# Nanobody substitutions against the flagellar secretion chaperone FliS

The target was the flagellar secretion chaperone FliS from Bacillaceae.

Target sequence: MDFLTEEWIYQKNSQQLTALLYEGLMECLEEAIAAMKQKDHWKANKQLQKGNDILRRLGAGLRYDAGIIAHQLDALYNYMAERLIEANMKKDVTVAQEVLQLTTTIATAWNEALQNRALSAQASPKQKAAAYEQFITYGE

Starting nanobody, numbered sequentially along the chain: EVQLVESGGGLVQTGDSLRLSCAASGSTFNILTMAWFRQAPGKQRELVARVSKYGIILYADFAKVRFTISRDTAKQTVYLQMSSLRPEDTAVYYCAVRQRADIYWGQGTQVTVSS

The two are predicted to dock like this:
Amino acid sequence: MDFLTEEWIYQKNSQQLTALLYEGLMECLEEAIAAMKQKDHWKANKQLQKGNDILRRLGAGLRYDAGIIAHQLDALYNYMAERLIEANMKKDVTVAQEVLQLTTTIATAWNEALQNRALSAQASPKQKAAAYEQFITYGE
Amino acid sequence: EVQLVESGGGLVQTGDSLRLSCAASGSTFNILTMAWFRQAPGKQRELVARVSKYGIILYADFAKVRFTISRDTAKQTVYLQMSSLRPEDTAVYYCAVRQRADIYWGQGTQVTVSS
């Protein structure tokens, strides 16, 4: 496991656990893409299903009392899940790569917010707003 | 296999800073996570910080204010910048990497913080 014990993970707040879910999603998407390129359809199917399970967990963790951003994130996660189903049905590497890129963008903004660095003068206003709204969506 | 070379430990005084480095070499393809652990005498080894190849960083609570982890993917090197060191930071600091299911450990570098 990623150097983390269940006891350590249990003690982490929801924002840190969300970062781990984004990391797991990026990892399984990369493995699925590699498997599809090698025509290993069984491994690709397993990794894309794992990706959809992660997206479901991300959606289940949203706090809708955080406002409109929680609804927007839920819609985005559902869109990504539908795209992964399409990628799996068609074994379409390009569709999976698009979801990986979108996940990377979200995860980068989240990681910057988690480290309290997203508010630097160098971050764009859109990145600052997204990072802040994502941060409050999962608690604290 | 992956070989880890650590540097930067030593004896310092309370309030000092140190920067630890760990370079990975050998079969470094697909290193997912690089991390720093520490182990004080009589205590369990504990995570200090970790950073994935995707740039996602997690700190232990004791480290998140005073320590900074960073990773240079081109050099396959991980750093730990330690600031405002205290005697309780005295420990052997271990570099670790995860490649697929395998975990590789460095030999450790001693950090001693005197009063």

All structures and binding changes here came from computational predictions, not measurements.

## 1. Ile57Ala

Ile57Ala in CDR2 left the predicted stability of the complex about the same, and the starting design remained the template. Ile57 had rested against target Gln115 and made backbone hydrogen bonds to it and to Asn111, whereas alanine only grazed Asn111. Those contacts apparently contributed little.

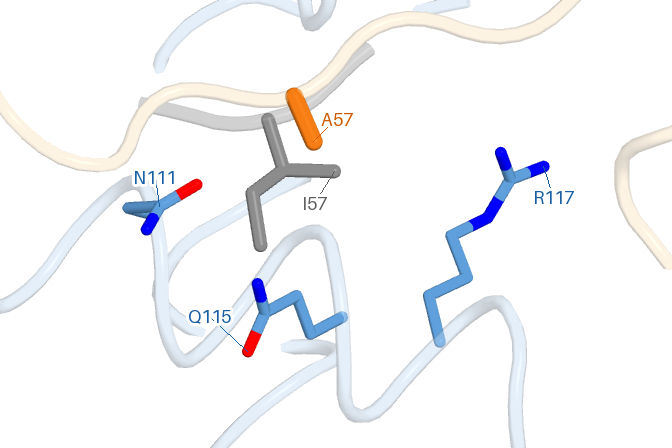
Ile57Ala, with the old side chain in gray, the new one in orange, and target Asn111, Gln115 and Arg117 in blue. Here and below, any dashes link polar atoms that lie close in one sampled model; only those that persist from model to model count as bonds in the text.

## 2. Leu32Asn

The CDR1 substitution Leu32Asn was predicted to stabilize the complex, and this mutant became the template. Leucine had only brushed target Asp2 and Glu27, while asparagine formed a hydrogen bond to Glu27. An amide able to donate to a carboxylate probably suited this acidic patch better than a hydrocarbon did.

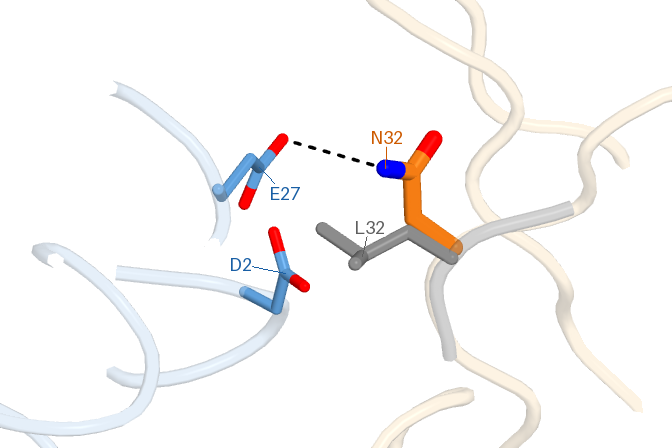
Leu32Asn beside target Asp2 and Glu27.

## 3. Ser52Arg

A large destabilization was predicted for Ser52Arg in CDR2, so it was dropped. Serine had sat against target Glu23 and hydrogen-bonded to it, but the mutant could not be placed reliably on FliS. Although arginine complements glutamate in charge, it was probably too long for the space serine occupied.

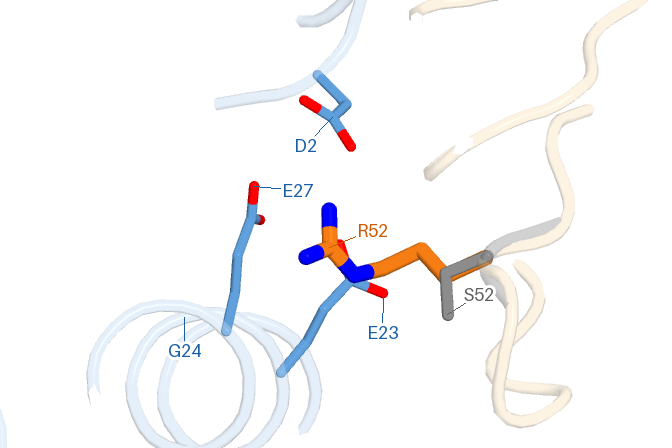
Ser52Arg laid onto the template's pose, with target Asp2, Glu23, Gly24 and Glu27.

## 4. Thr33Val

Thr33Val in CDR1 stabilized the modelled complex and joined Asn32 in the template. Threonine had touched target Asp2 and Phe3, with a hydrogen bond to Asp2. Valine kept only the Phe3 contact. Exchanging a hydroxyl for a methyl preserves the branched shape, and a fully nonpolar neighbor for the phenyl ring may have outweighed the lost bond.

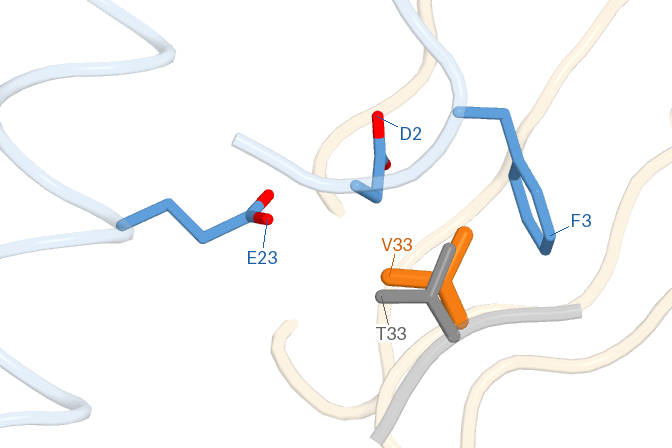
Thr33Val with target Asp2, Phe3 and Glu23.

## 5. Ala35Ser and Tyr54Asp

Together, Ala35Ser in CDR1 and Tyr54Asp in CDR2 were predicted to destabilize the complex severely, and neither was kept. Ala35 had contacted target Phe3, while Tyr54 had lain across target Glu23, Met26, Glu27 and Glu30, hydrogen-bonding to the last. The mutant's binding position was uncertain. Aspartate plausibly brought repulsion from the glutamates, and serine added polarity beside Phe3, but their effects could not be separated.

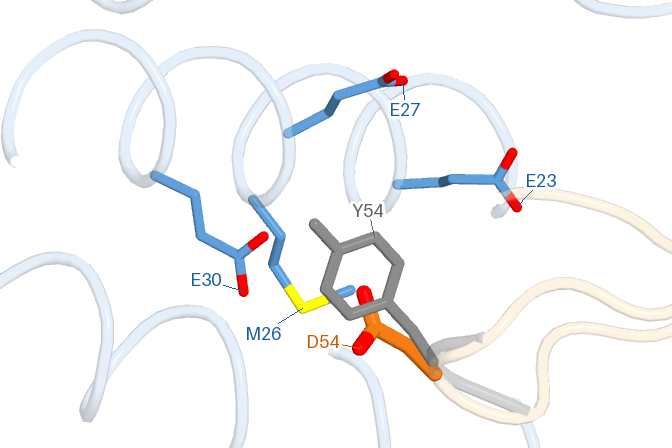
Tyr54Asp superimposed on the template's pose, near target Glu23, Met26, Glu27 and Glu30.

## 6. Arg98Ser

The prediction for Arg98Ser in CDR3 was a less stable complex, so the template stood. Arginine had leaned on target Asp2 and Phe3 and formed a salt bridge with Glu27. Serine offered just a hydrogen bond to Asp2, suggesting that reach and positive charge were useful here.

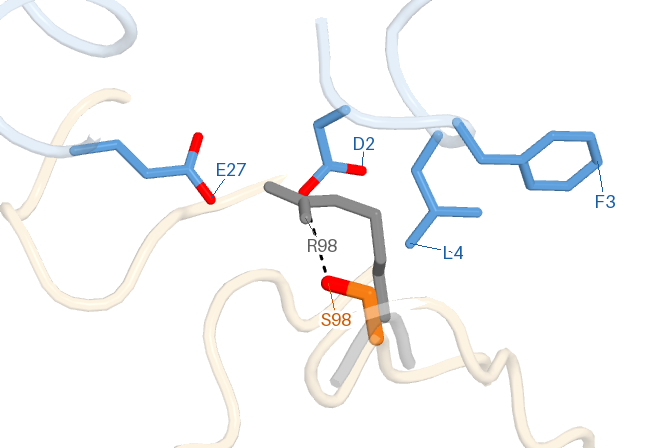
Arg98Ser with target Asp2, Phe3, Leu4 and Glu27.

## 7. Ser52Tyr

Ser52Tyr strongly destabilized the predicted complex and was discarded. The template's serine had hydrogen-bonded to target Glu23, whereas tyrosine yielded no dependable arrangement of the two proteins. Tyrosine also carries a hydroxyl, but at the far end of a ring, so excess bulk was again the likely problem.

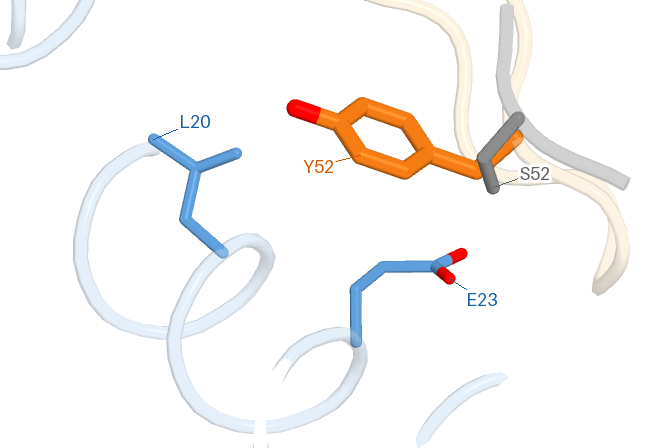
Ser52Tyr near target Leu20 and Glu23.

## 8. Arg50Lys and Val97Leu

Pairing Arg50Lys in CDR2 with Val97Leu in CDR3 was predicted to destabilize the complex greatly, and the template was retained. Lysine preserved the salt bridge to target Glu23, and leucine, like valine, scarcely reached target Phe3. However, binder Ser52 lost its hydrogen bond to Glu23. The pair may have disturbed the geometry around that glutamate, though neither substitution could be blamed alone.

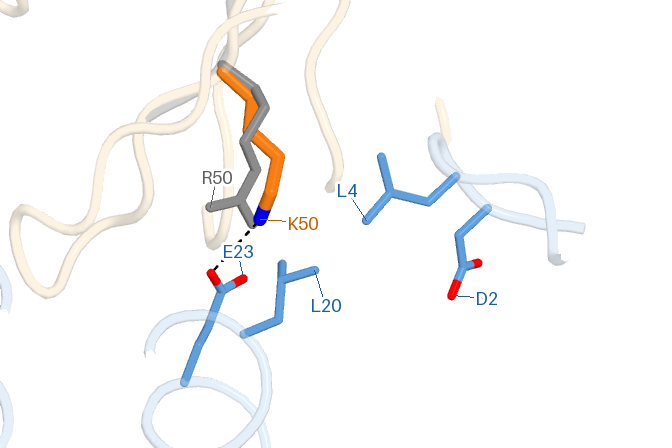
Arg50Lys with target Asp2, Leu4, Leu20 and Glu23.

## 9. Leu58Tyr

With Leu58Tyr in CDR2, predicted stability fell sharply, so leucine stayed. It had nestled against target Trp8, Gln16 and Leu20, and the mutant had no well-defined binding mode. This largely hydrophobic site may have been unable to accommodate a larger, rigid ring with a polar tip.

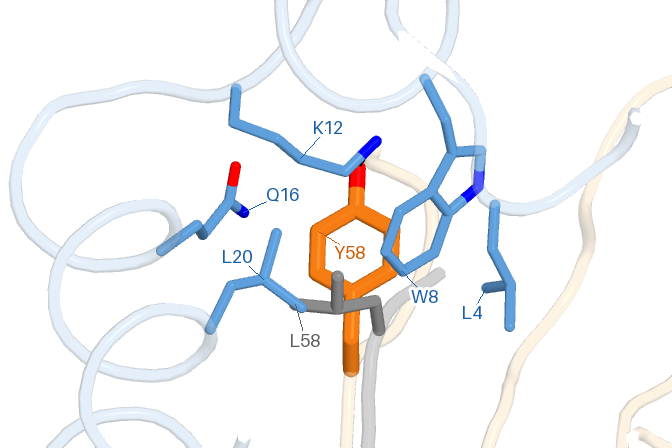
Leu58Tyr among target Leu4, Trp8, Lys12, Gln16 and Leu20.

## 10. Lys53Arg

Lys53Arg in CDR2 was predicted neither to stabilize nor to destabilize the complex appreciably, and was not adopted. Both side chains formed a salt bridge with target Glu30, so the charge seemed to matter more than the group carrying it.

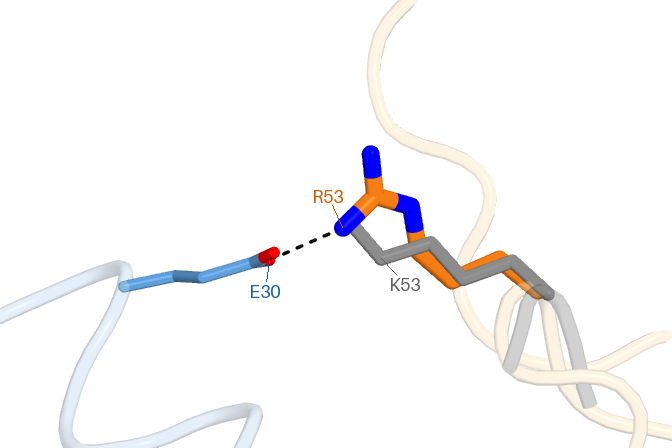
Lys53Arg beside target Glu30.

## 11. Tyr59Arg

Computed stability hardly moved with Tyr59Arg in CDR2, and the template was unchanged. Tyrosine had made glancing contact with target Trp8, Lys12 and Gln16, and arginine skimmed only the latter two. Binder Tyr54 also lost its packing against target Glu27, without evident cost. The side chain at position 59 appeared peripheral.

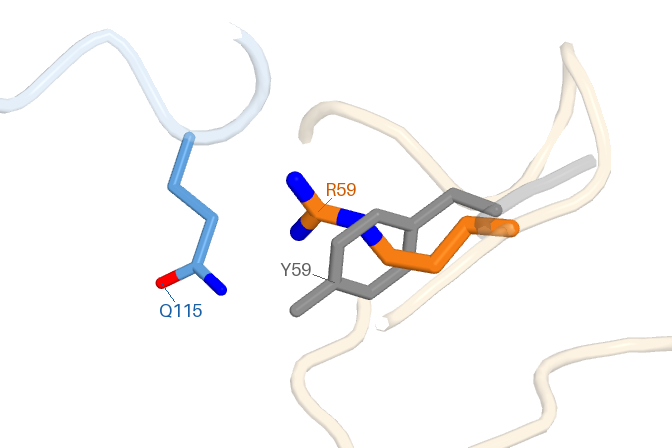
Tyr59Arg with target Gln115.

## 12. Arg100Gly and Ala101Thr

The CDR3 pair Arg100Gly and Ala101Thr was predicted to stabilize the complex, and both entered the template. Neither position touched FliS consistently before or after, so their contacts did not explain the gain. A change in loop shape or flexibility was possible, but the share of each substitution remained unknown.

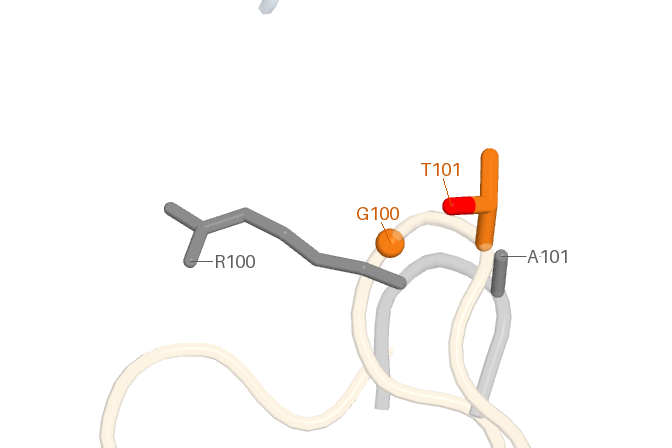
Arg100Gly and Ala101Thr, with no target residue close enough to be drawn.

## 13. Ser52Ala

Ser52Ala destabilized the modelled complex and was not kept. Alanine still lay against target Glu23 but lacked serine's hydrogen bond. Nearby, binder Asn32 gained packing against target Glu27 while binder Tyr54 lost it. Alongside the larger penalties for arginine and tyrosine, this suggested that position 52 needed both small size and a hydroxyl.

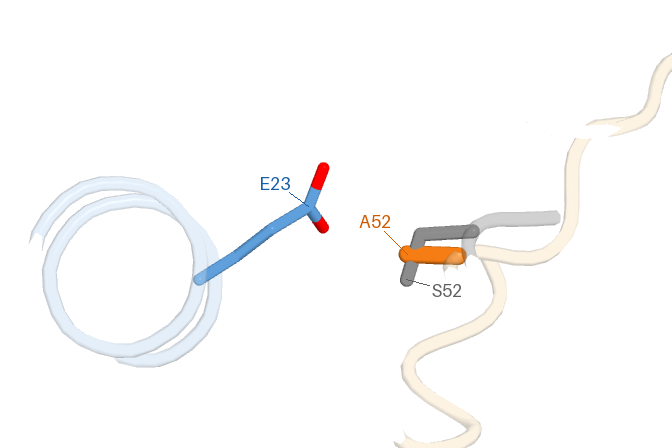
Ser52Ala beside target Glu23.

## 14. Tyr54Leu

Tyr54Leu was set aside after a large predicted destabilization. Tyrosine had covered target Glu23, Met26, Glu27 and Glu30, whereas leucine reached only Met26 and could not hydrogen-bond to Glu30. The nanobody also shifted, losing the hydrogen bonds from its Asn32 to target Glu27 and from its Ser52 to target Glu23, along with a salt bridge from its Arg50 to target Asp2. The tyrosine probably helped hold these other contacts in register.

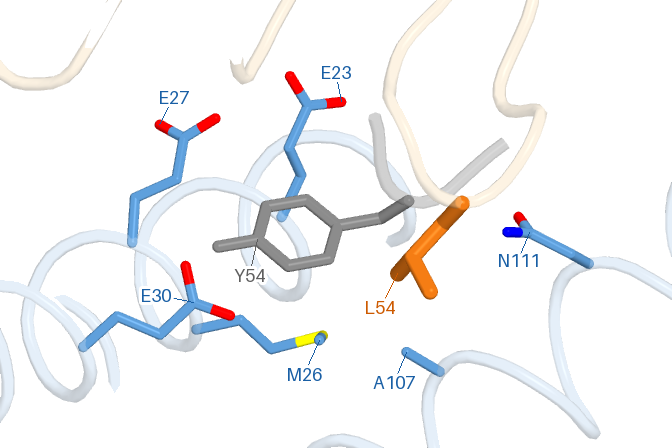
Tyr54Leu with target Glu23, Met26, Glu27, Glu30, Ala107 and Asn111.

## 15. Leu58Arg and Tyr59His

The complex was predicted to be far less stable with Leu58Arg and Tyr59His, and both were rejected. In this template, Leu58 contacted target Trp8, Gln16 and Leu20, and Tyr59 made a backbone hydrogen bond to target Lys12. No trustworthy placement emerged for the mutant. A charge in leucine's hydrophobic site seemed the likelier cause, given the earlier single substitutions, but histidine was never tested alone.

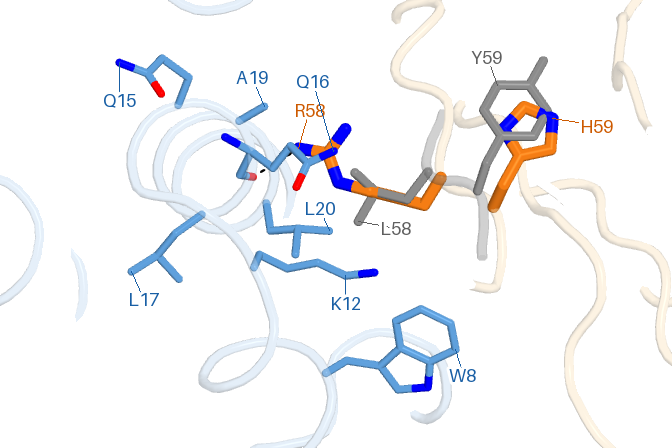
Leu58Arg and Tyr59His near target residues including Trp8, Lys12, Gln16 and Leu20.

## 16. Arg50Leu and Arg98Ser

Combining Arg50Leu with Arg98Ser was predicted to destabilize the complex heavily, so both arginines stayed. Arg50 had formed salt bridges with target Asp2 and Glu23, while Arg98 bridged to target Asp2 and Glu27 and touched Phe3. The mutant's orientation on FliS was unresolved. Arg98Ser alone had cost less in an earlier template, suggesting that removing a second positive charge from this acidic surface deepened the loss.

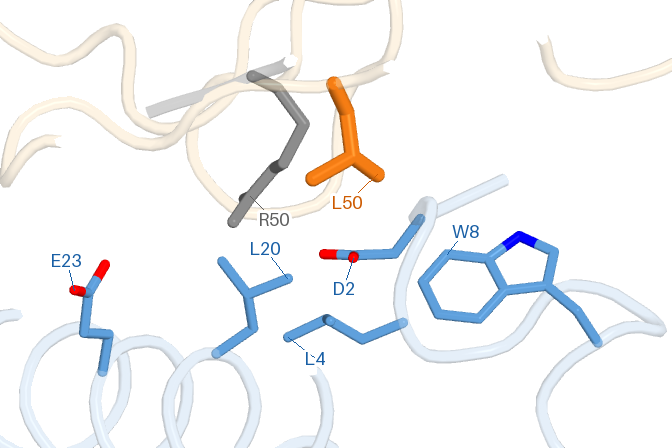
Arg50Leu with target Asp2, Leu4, Trp8, Leu20 and Glu23.

## 17. Gly55Gln

Gly55Gln in CDR2 was essentially neutral for predicted stability, and glycine was retained. The backbone hydrogen bond to target Asn111 persisted, and the added side chain found no new partner, which probably explained the lack of change.

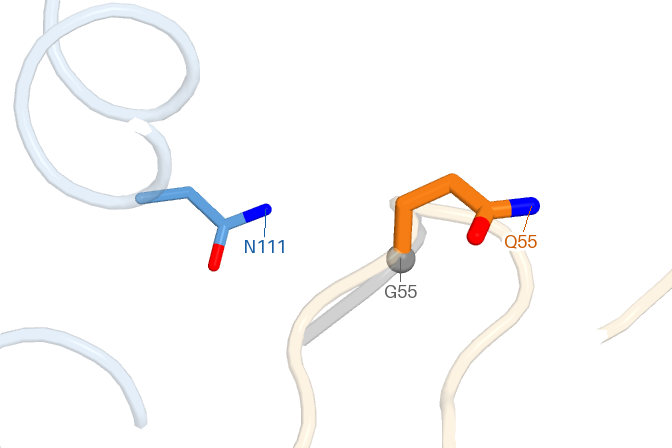
Gly55Gln beside target Asn111.

## The final design and what FliS wants from a binder

The best design carried Leu32Asn, Thr33Val, Arg100Gly and Ala101Thr. It was predicted to form a far more stable complex than the starting nanobody, although confidence in its interface was only moderate.

Final sequence: EVQLVESGGGLVQTGDSLRLSCAASGSTFNINVMAWFRQAPGKQRELVARVSKYGIILYADFAKVRFTISRDTAKQTVYLQMSSLRPEDTAVYYCAVRQGTDIYWGQGTQVTVSS

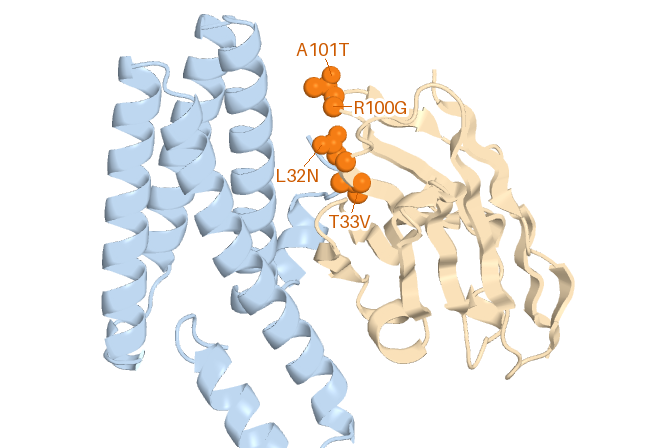
The final complex, with FliS in pale blue, the nanobody in pale orange, and side chains that differ from the start as orange spheres.

Against the target's acidic Asp2, Glu23, Glu27 and Glu30, the predictions favored positive charges and hydrogen bond donors. On the binder, that meant arginines at 50 and 98, lysine or arginine at 53, asparagine at 32, a compact serine at 52 and a tyrosine at 54 lying along the target helix.

Elsewhere they favored nonpolar packing. Binder Val33, Ala35, Phe37, Ala96 and Ile103 surrounded target Phe3, while binder Leu47 and Leu58 met target Trp8, with Leu58 also reaching Gln16 and Leu20. Binder positions 55, 57 and 59 tolerated the single substitutions tried, and Gly100 with Thr101 helped without steady target contact.

The predictions argued against enlarging binder Ser52 or removing its hydroxyl, giving up the ring of Tyr54, replacing Leu58 with something bulkier and more polar, or stripping away the arginines that faced the acidic surface.